Biochemist: An arginine on a target loop, next to an aspartate and close to two lysines, marks this site on a MoaD/ThiS family protein from a Spirochaetota bacterium. The binder is an antibody Fv.

The target is: MLITVHLFGSLQRFSQPDTPGIRKMDVPKGSRVEDLIKMLKTKDREVVASAINSKTCPFDKELQDGDDVFLITALGGG

The starting design is: VH: EVQLQESGAELMKPGASVKISCKATGYDLDHRDFEWIKQRPGHSLEWIGEIDAEDGDTYYNEKVKGKVTFTADASSNTAYMQLSSLTSEDSAVYYCARGYLGIYYWGQGTTLTVSS VL: DIELTQSPATLSVTPGDSVSLSCRASQSVLFQLHWYQQKSHESPRLLIKYISSKESGIPSRFSGSGSGTDFTLSINSVETEDFGVYFCQQSLSDVVTFGGGTKLDIK

Numbering is sequential along each chain. Antibody residues carry HC or LC for heavy or light chain, and unprefixed residues belong to the target. How is a change judged?

Structural biologist: Structures and binding effects are all computed, not measured, with a model scoring each interface. Every candidate is built on the baseline, the best design so far, and compared with it.

Biochemist: What does HC D33N do, in CDR-H1?

Structural biologist: It is predicted to improve binding and becomes the baseline. The aspartate lies against D44, one negative charge beside another. Asparagine keeps that packing and adds a backbone-mediated hydrogen bond to D44. A neutral side chain of similar shape probably relieves the repulsion.

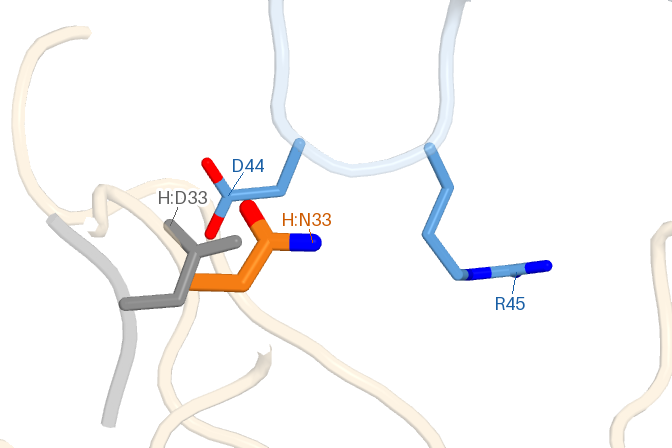
HC D33N near target D44 and R45, with the old side chain gray, the new one orange and target residues blue. These views use one predicted model apiece and draw its polar contacts as dashes; the description keeps to bonds found in a majority of the models.

Biochemist: And HC G99Y/G102Q, in CDR-H3?

Structural biologist: The score is about level, so the baseline stays. Both glycines only graze the target. The tyrosine rests against D44 and R45, while the glutamine hydrogen-bonds to the V48 backbone and meets F59. However, HC D30 loses its salt bridge to K38, so gains and losses may cancel.

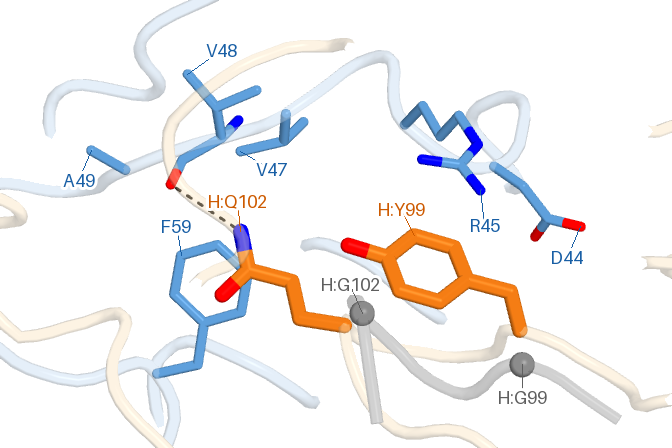
HC G99Y/G102Q with target D44, R45, V48 and F59.

Biochemist: How does HC N33H with LC F31W, in CDR-L1, fare?

Structural biologist: It ties in the prediction and is not kept. Histidine still packs and hydrogen-bonds with D44. Tryptophan covers T56, C57 and P58 as phenylalanine does, adding hydrogen bonds to T56. Possibly offsetting this, HC D52 and HC D55 lose their salt bridges to K43.

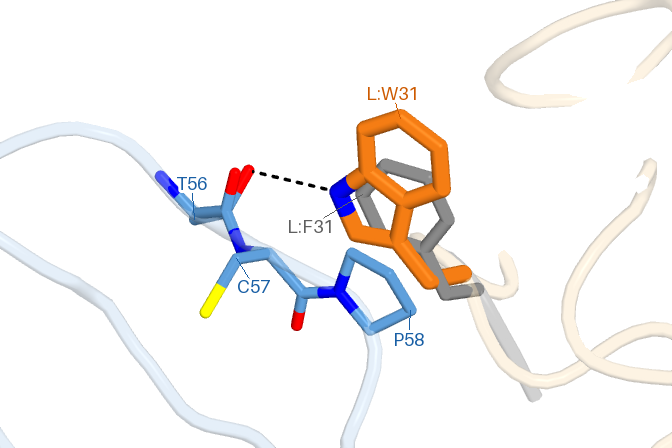
LC F31W beside target T56, C57 and P58.

Biochemist: What about LC L30Q, also in CDR-L1?

Structural biologist: That is inferior by the score and is dropped. Leucine just brushes A49, and glutamine makes no lasting contact. So small a difference does not really explain the result.

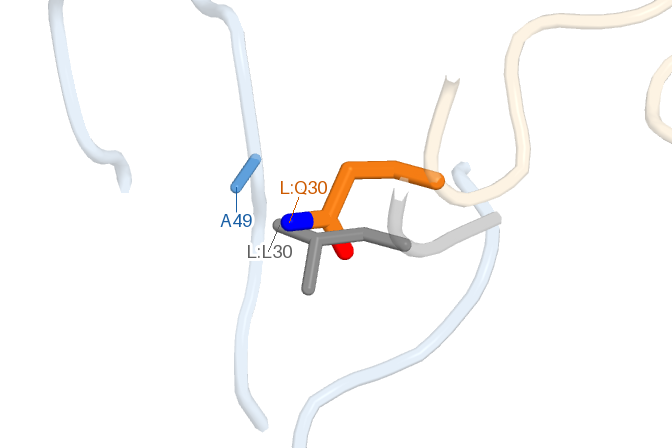
LC L30Q near target A49.

Biochemist: What happens with LC F31Y/S93G?

Structural biologist: The pair comes out ahead in the prediction and is carried forward. Tyrosine keeps an aromatic ring against T56, C57 and P58, and glycine in CDR-L3 keeps serine's backbone hydrogen bond with R45. The contacts reveal neither the reason for the gain nor which change supplies it.

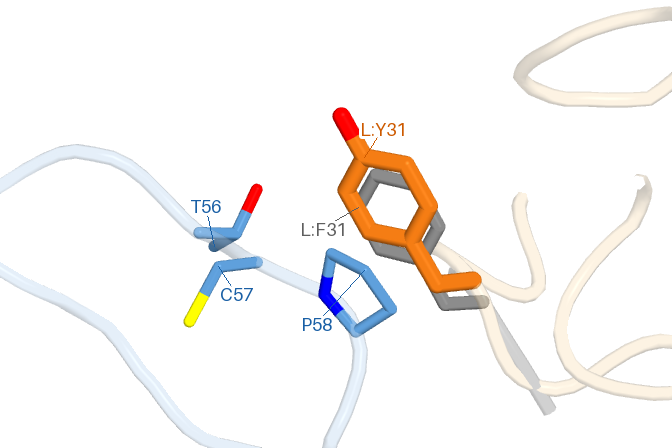
LC F31Y against target T56, C57 and P58.

Biochemist: And HC Y100S in CDR-H3 with LC D94T in CDR-L3?

Structural biologist: Predicted binding is essentially unchanged, and neither is adopted. Serine gives up the tyrosine's hydrogen bond to the E34 backbone. Threonine retains the aspartate's backbone bond with R45 and also touches G78.

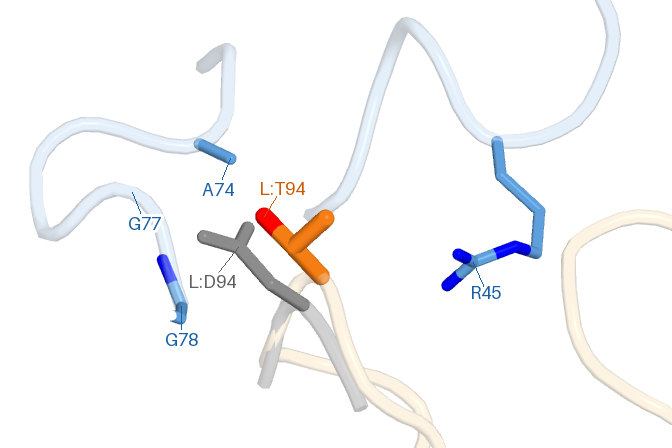
LC D94T with target R45, A74, G77 and G78.

Biochemist: What of HC E50D, in CDR-H2, with LC Y31P?

Structural biologist: It falls far behind in the prediction and is discarded. The shorter aspartate keeps the salt bridge to R45 but no longer packs against it. Proline leaves T56, C57 and P58 for A49, and nearby light-chain contacts with F59 and D60 disappear. Losing the broad ring is a plausible cause, though both changes may contribute.

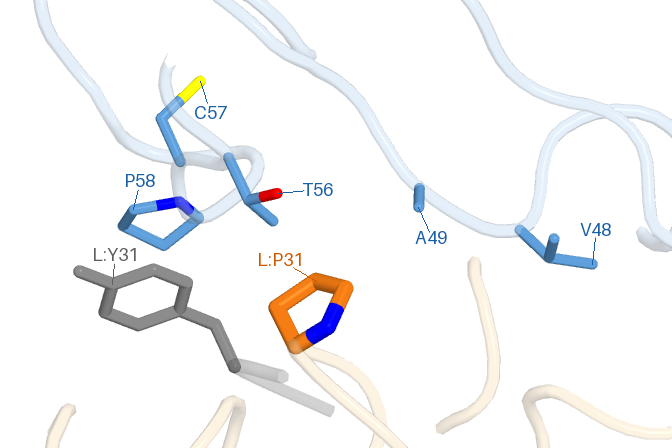
LC Y31P with target A49, T56, C57 and P58.

Biochemist: How about HC A53P, in CDR-H2, with LC L30S?

Structural biologist: The score hardly moves, and the baseline stands. HC position 53 has no stable target contact either way, and serine loses leucine's faint touch on A49 and T56. Leucine therefore seems dispensable here, despite the glutamine result.

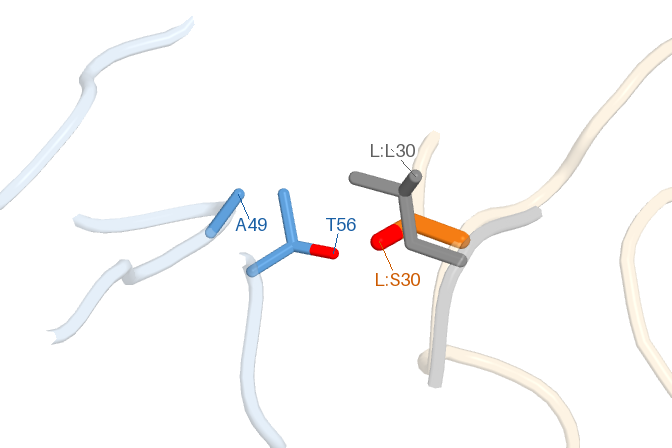
LC L30S near target A49 and T56.

Biochemist: And LC D94T by itself?

Structural biologist: It is level by the score and is not kept. The backbone bond with R45 persists, although HC E50 stops packing against that arginine. A main-chain bond need not depend on the side chain, which may be why the charge matters little.

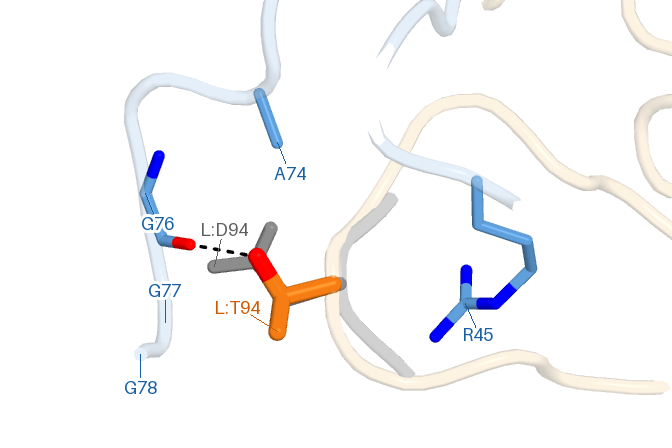
LC D94T with target R45, A74 and G76 to G78.

Biochemist: What does HC R32H/Y104F with LC D94T give?

Structural biologist: This candidate is superior by the score, and all three changes enter the baseline. The CDR-H1 arginine packs against the similarly charged K43 and makes a backbone-mediated bond with D44, whereas histidine merely grazes D44. HC position 104, in CDR-H3, has no steady contact before or after, and threonine preserves the R45 bond. HC Y100 gains a hydrogen bond to E34. Less repulsion from K43 may help, but earlier candidates also lose that close approach without benefit, and neither heavy-chain change is isolated.

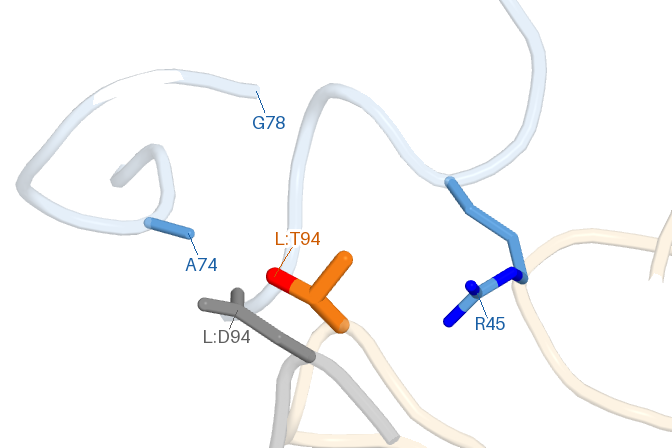
LC D94T beside target R45, A74 and G78.

Biochemist: How does HC N33V with LC Y31F compare?

Structural biologist: It is predicted to impair binding, so it is set aside. Each new residue packs where its predecessor does, but HC D52 loses its bridge to K43 and HC L101 its backbone bond to D44. Both changes remove polar groups, and either could be responsible.

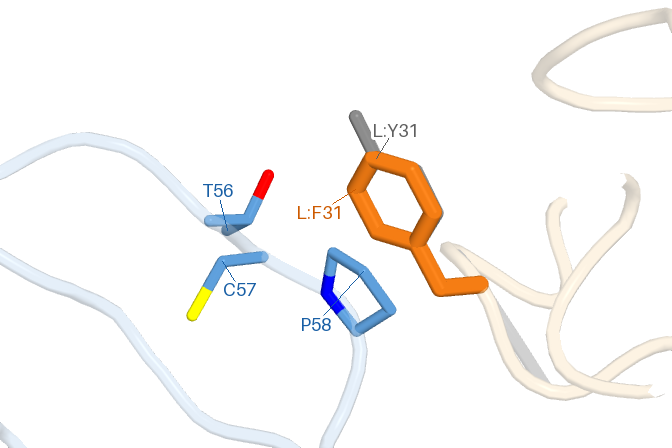
LC Y31F against target T56, C57 and P58.

Biochemist: And HC H31D/L101V with LC T94D?

Structural biologist: That is far inferior by the score, leaving the baseline in place. In CDR-H1, packing on K41 gives way to a salt bridge with K38, while LC position 94 keeps its R45 bond. The CDR-H3 leucine spans E34, I37 and F59 and makes a backbone bond with D44. Valine keeps I37 and F59 and meets K38, but loses E34 and that bond. The shorter side chain may seat the loop less well, though it is not tested alone.

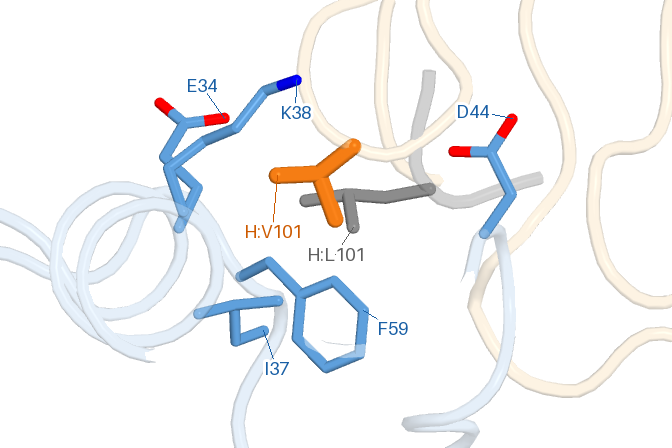
HC L101V among target E34, I37, K38, D44 and F59.

Biochemist: What about LC Y31P/K49R/V96R?

Structural biologist: Predicted binding is greatly impaired, and none is retained. Proline touches only P58 of the tyrosine's three partners. At framework position 49, arginine bridges to E34 and D60, where lysine scarcely reaches D60. In CDR-L3, arginine replaces valine's light touch on R45 with closer packing, bringing positive charges together. That and the missing ring probably outweigh the new bridges.

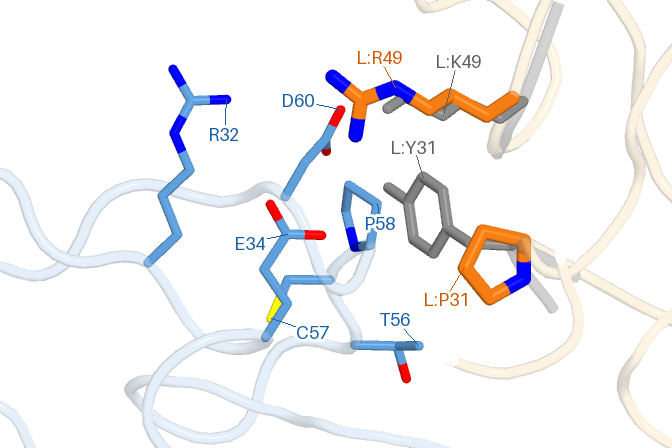
LC Y31P/K49R with target E34, T56, C57, P58 and D60.

Biochemist: And HC D55N/G99L/G102E?

Structural biologist: It comes out behind in the prediction and is not adopted. Where the glycines make little contact, leucine packs against R45, and glutamate bridges to R45 and meets V48. But asparagine in CDR-H2 loses the salt bridge to K43, as do HC D52 and HC D57. Leaving that lysine without its acidic partners may be the greater cost.

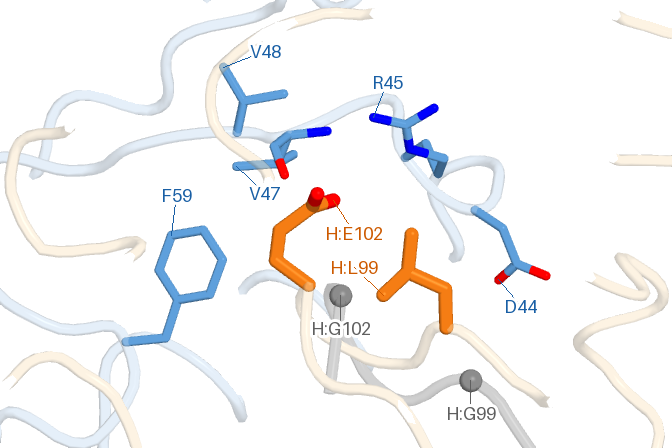
HC G99L/G102E with target D44, R45, V48 and F59.

Biochemist: What does HC E50I/L101K do?

Structural biologist: By the score it is much inferior, and it is dropped. Isoleucine cannot form glutamate's salt bridge and hardly reaches R45, although HC E35 picks up a bridge there. Lysine keeps I37, F59 and the D44 bond but loses E34, as does HC Y100. Removing R45's partner and placing a charge against nonpolar residues could both hurt.

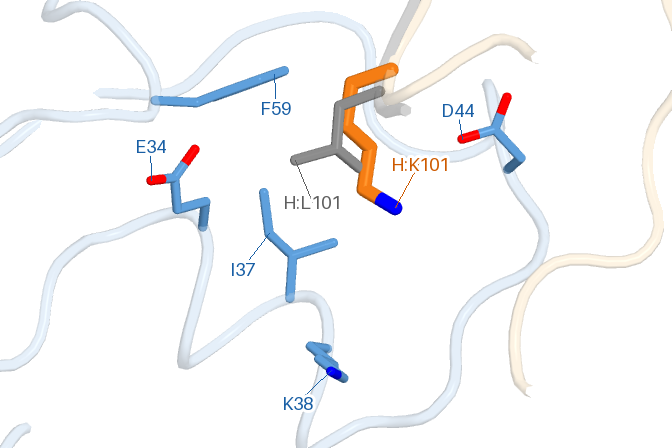
HC L101K among target E34, I37, K38, D44 and F59.

Biochemist: And HC E35W, in CDR-H1?

Structural biologist: It is predicted to impair binding, so the baseline holds. Tryptophan removes a negative charge near D44 and packs against R45. Yet HC E50 now lies close to D44, HC Y100 loses its E34 bond, and LC Q32 stops packing on V48. The bulky ring may displace its neighbours.

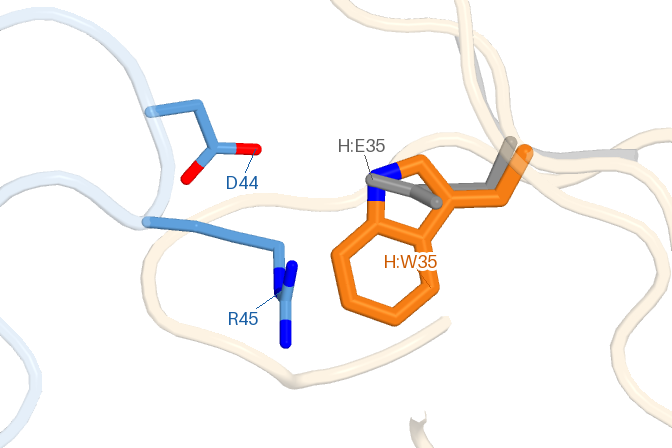
HC E35W beside target D44 and R45.

Biochemist: Which design is best overall?

Structural biologist: The one carrying HC R32H/D33N/Y104F and LC F31Y/S93G/D94T. It comes out far ahead of the start in the prediction, with a confidently modelled interface.

Its sequence is: VH: EVQLQESGAELMKPGASVKISCKATGYDLDHHNFEWIKQRPGHSLEWIGEIDAEDGDTYYNEKVKGKVTFTADASSNTAYMQLSSLTSEDSAVYYCARGYLGIFYWGQGTTLTVSS VL: DIELTQSPATLSVTPGDSVSLSCRASQSVLYQLHWYQQKSHESPRLLIKYISSKESGIPSRFSGSGSGTDFTLSINSVETEDFGVYFCQQSLGTVVTFGGGTKLDIK

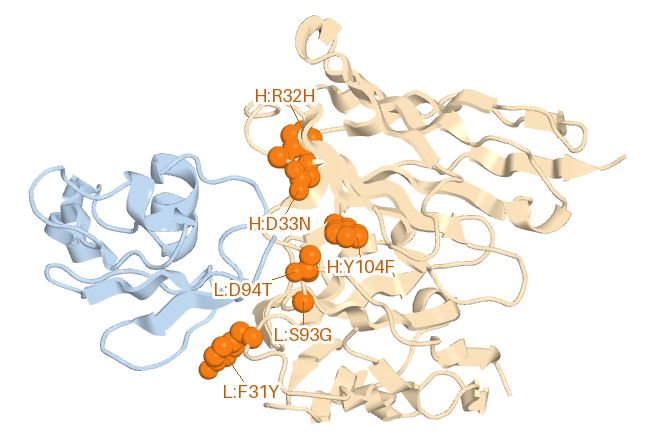
The final complex, with the target pale blue, the binder pale orange and side chains that differ from the start as orange spheres.

Biochemist: So what does this target want from a binder?

Structural biologist: The predictions favor acids facing its basic residues: HC D52, HC D55 and HC D57 around K43, and HC E50 at R45, which also bonds with the backbone at LC positions 93 and 94. Against D44, they prefer neutral asparagine to aspartate at HC position 33. They favor leucine at HC position 101, across E34, I37 and F59, and an aromatic ring at LC position 31, tyrosine in the best design, over T56, C57 and P58. LC Q32 at V48, LC Y50 along P58 to D60 and LC S53 at D60 round out the interface, though none is varied.

They disfavor tryptophan at HC position 35 and glutamine at LC position 30. On evidence from combined changes only, they also argue against proline at LC position 31, valine or lysine at HC position 101, shortening or neutralizing HC E50, and stripping K43 of its acids. Extra salt bridges elsewhere do not make up for such losses in these models.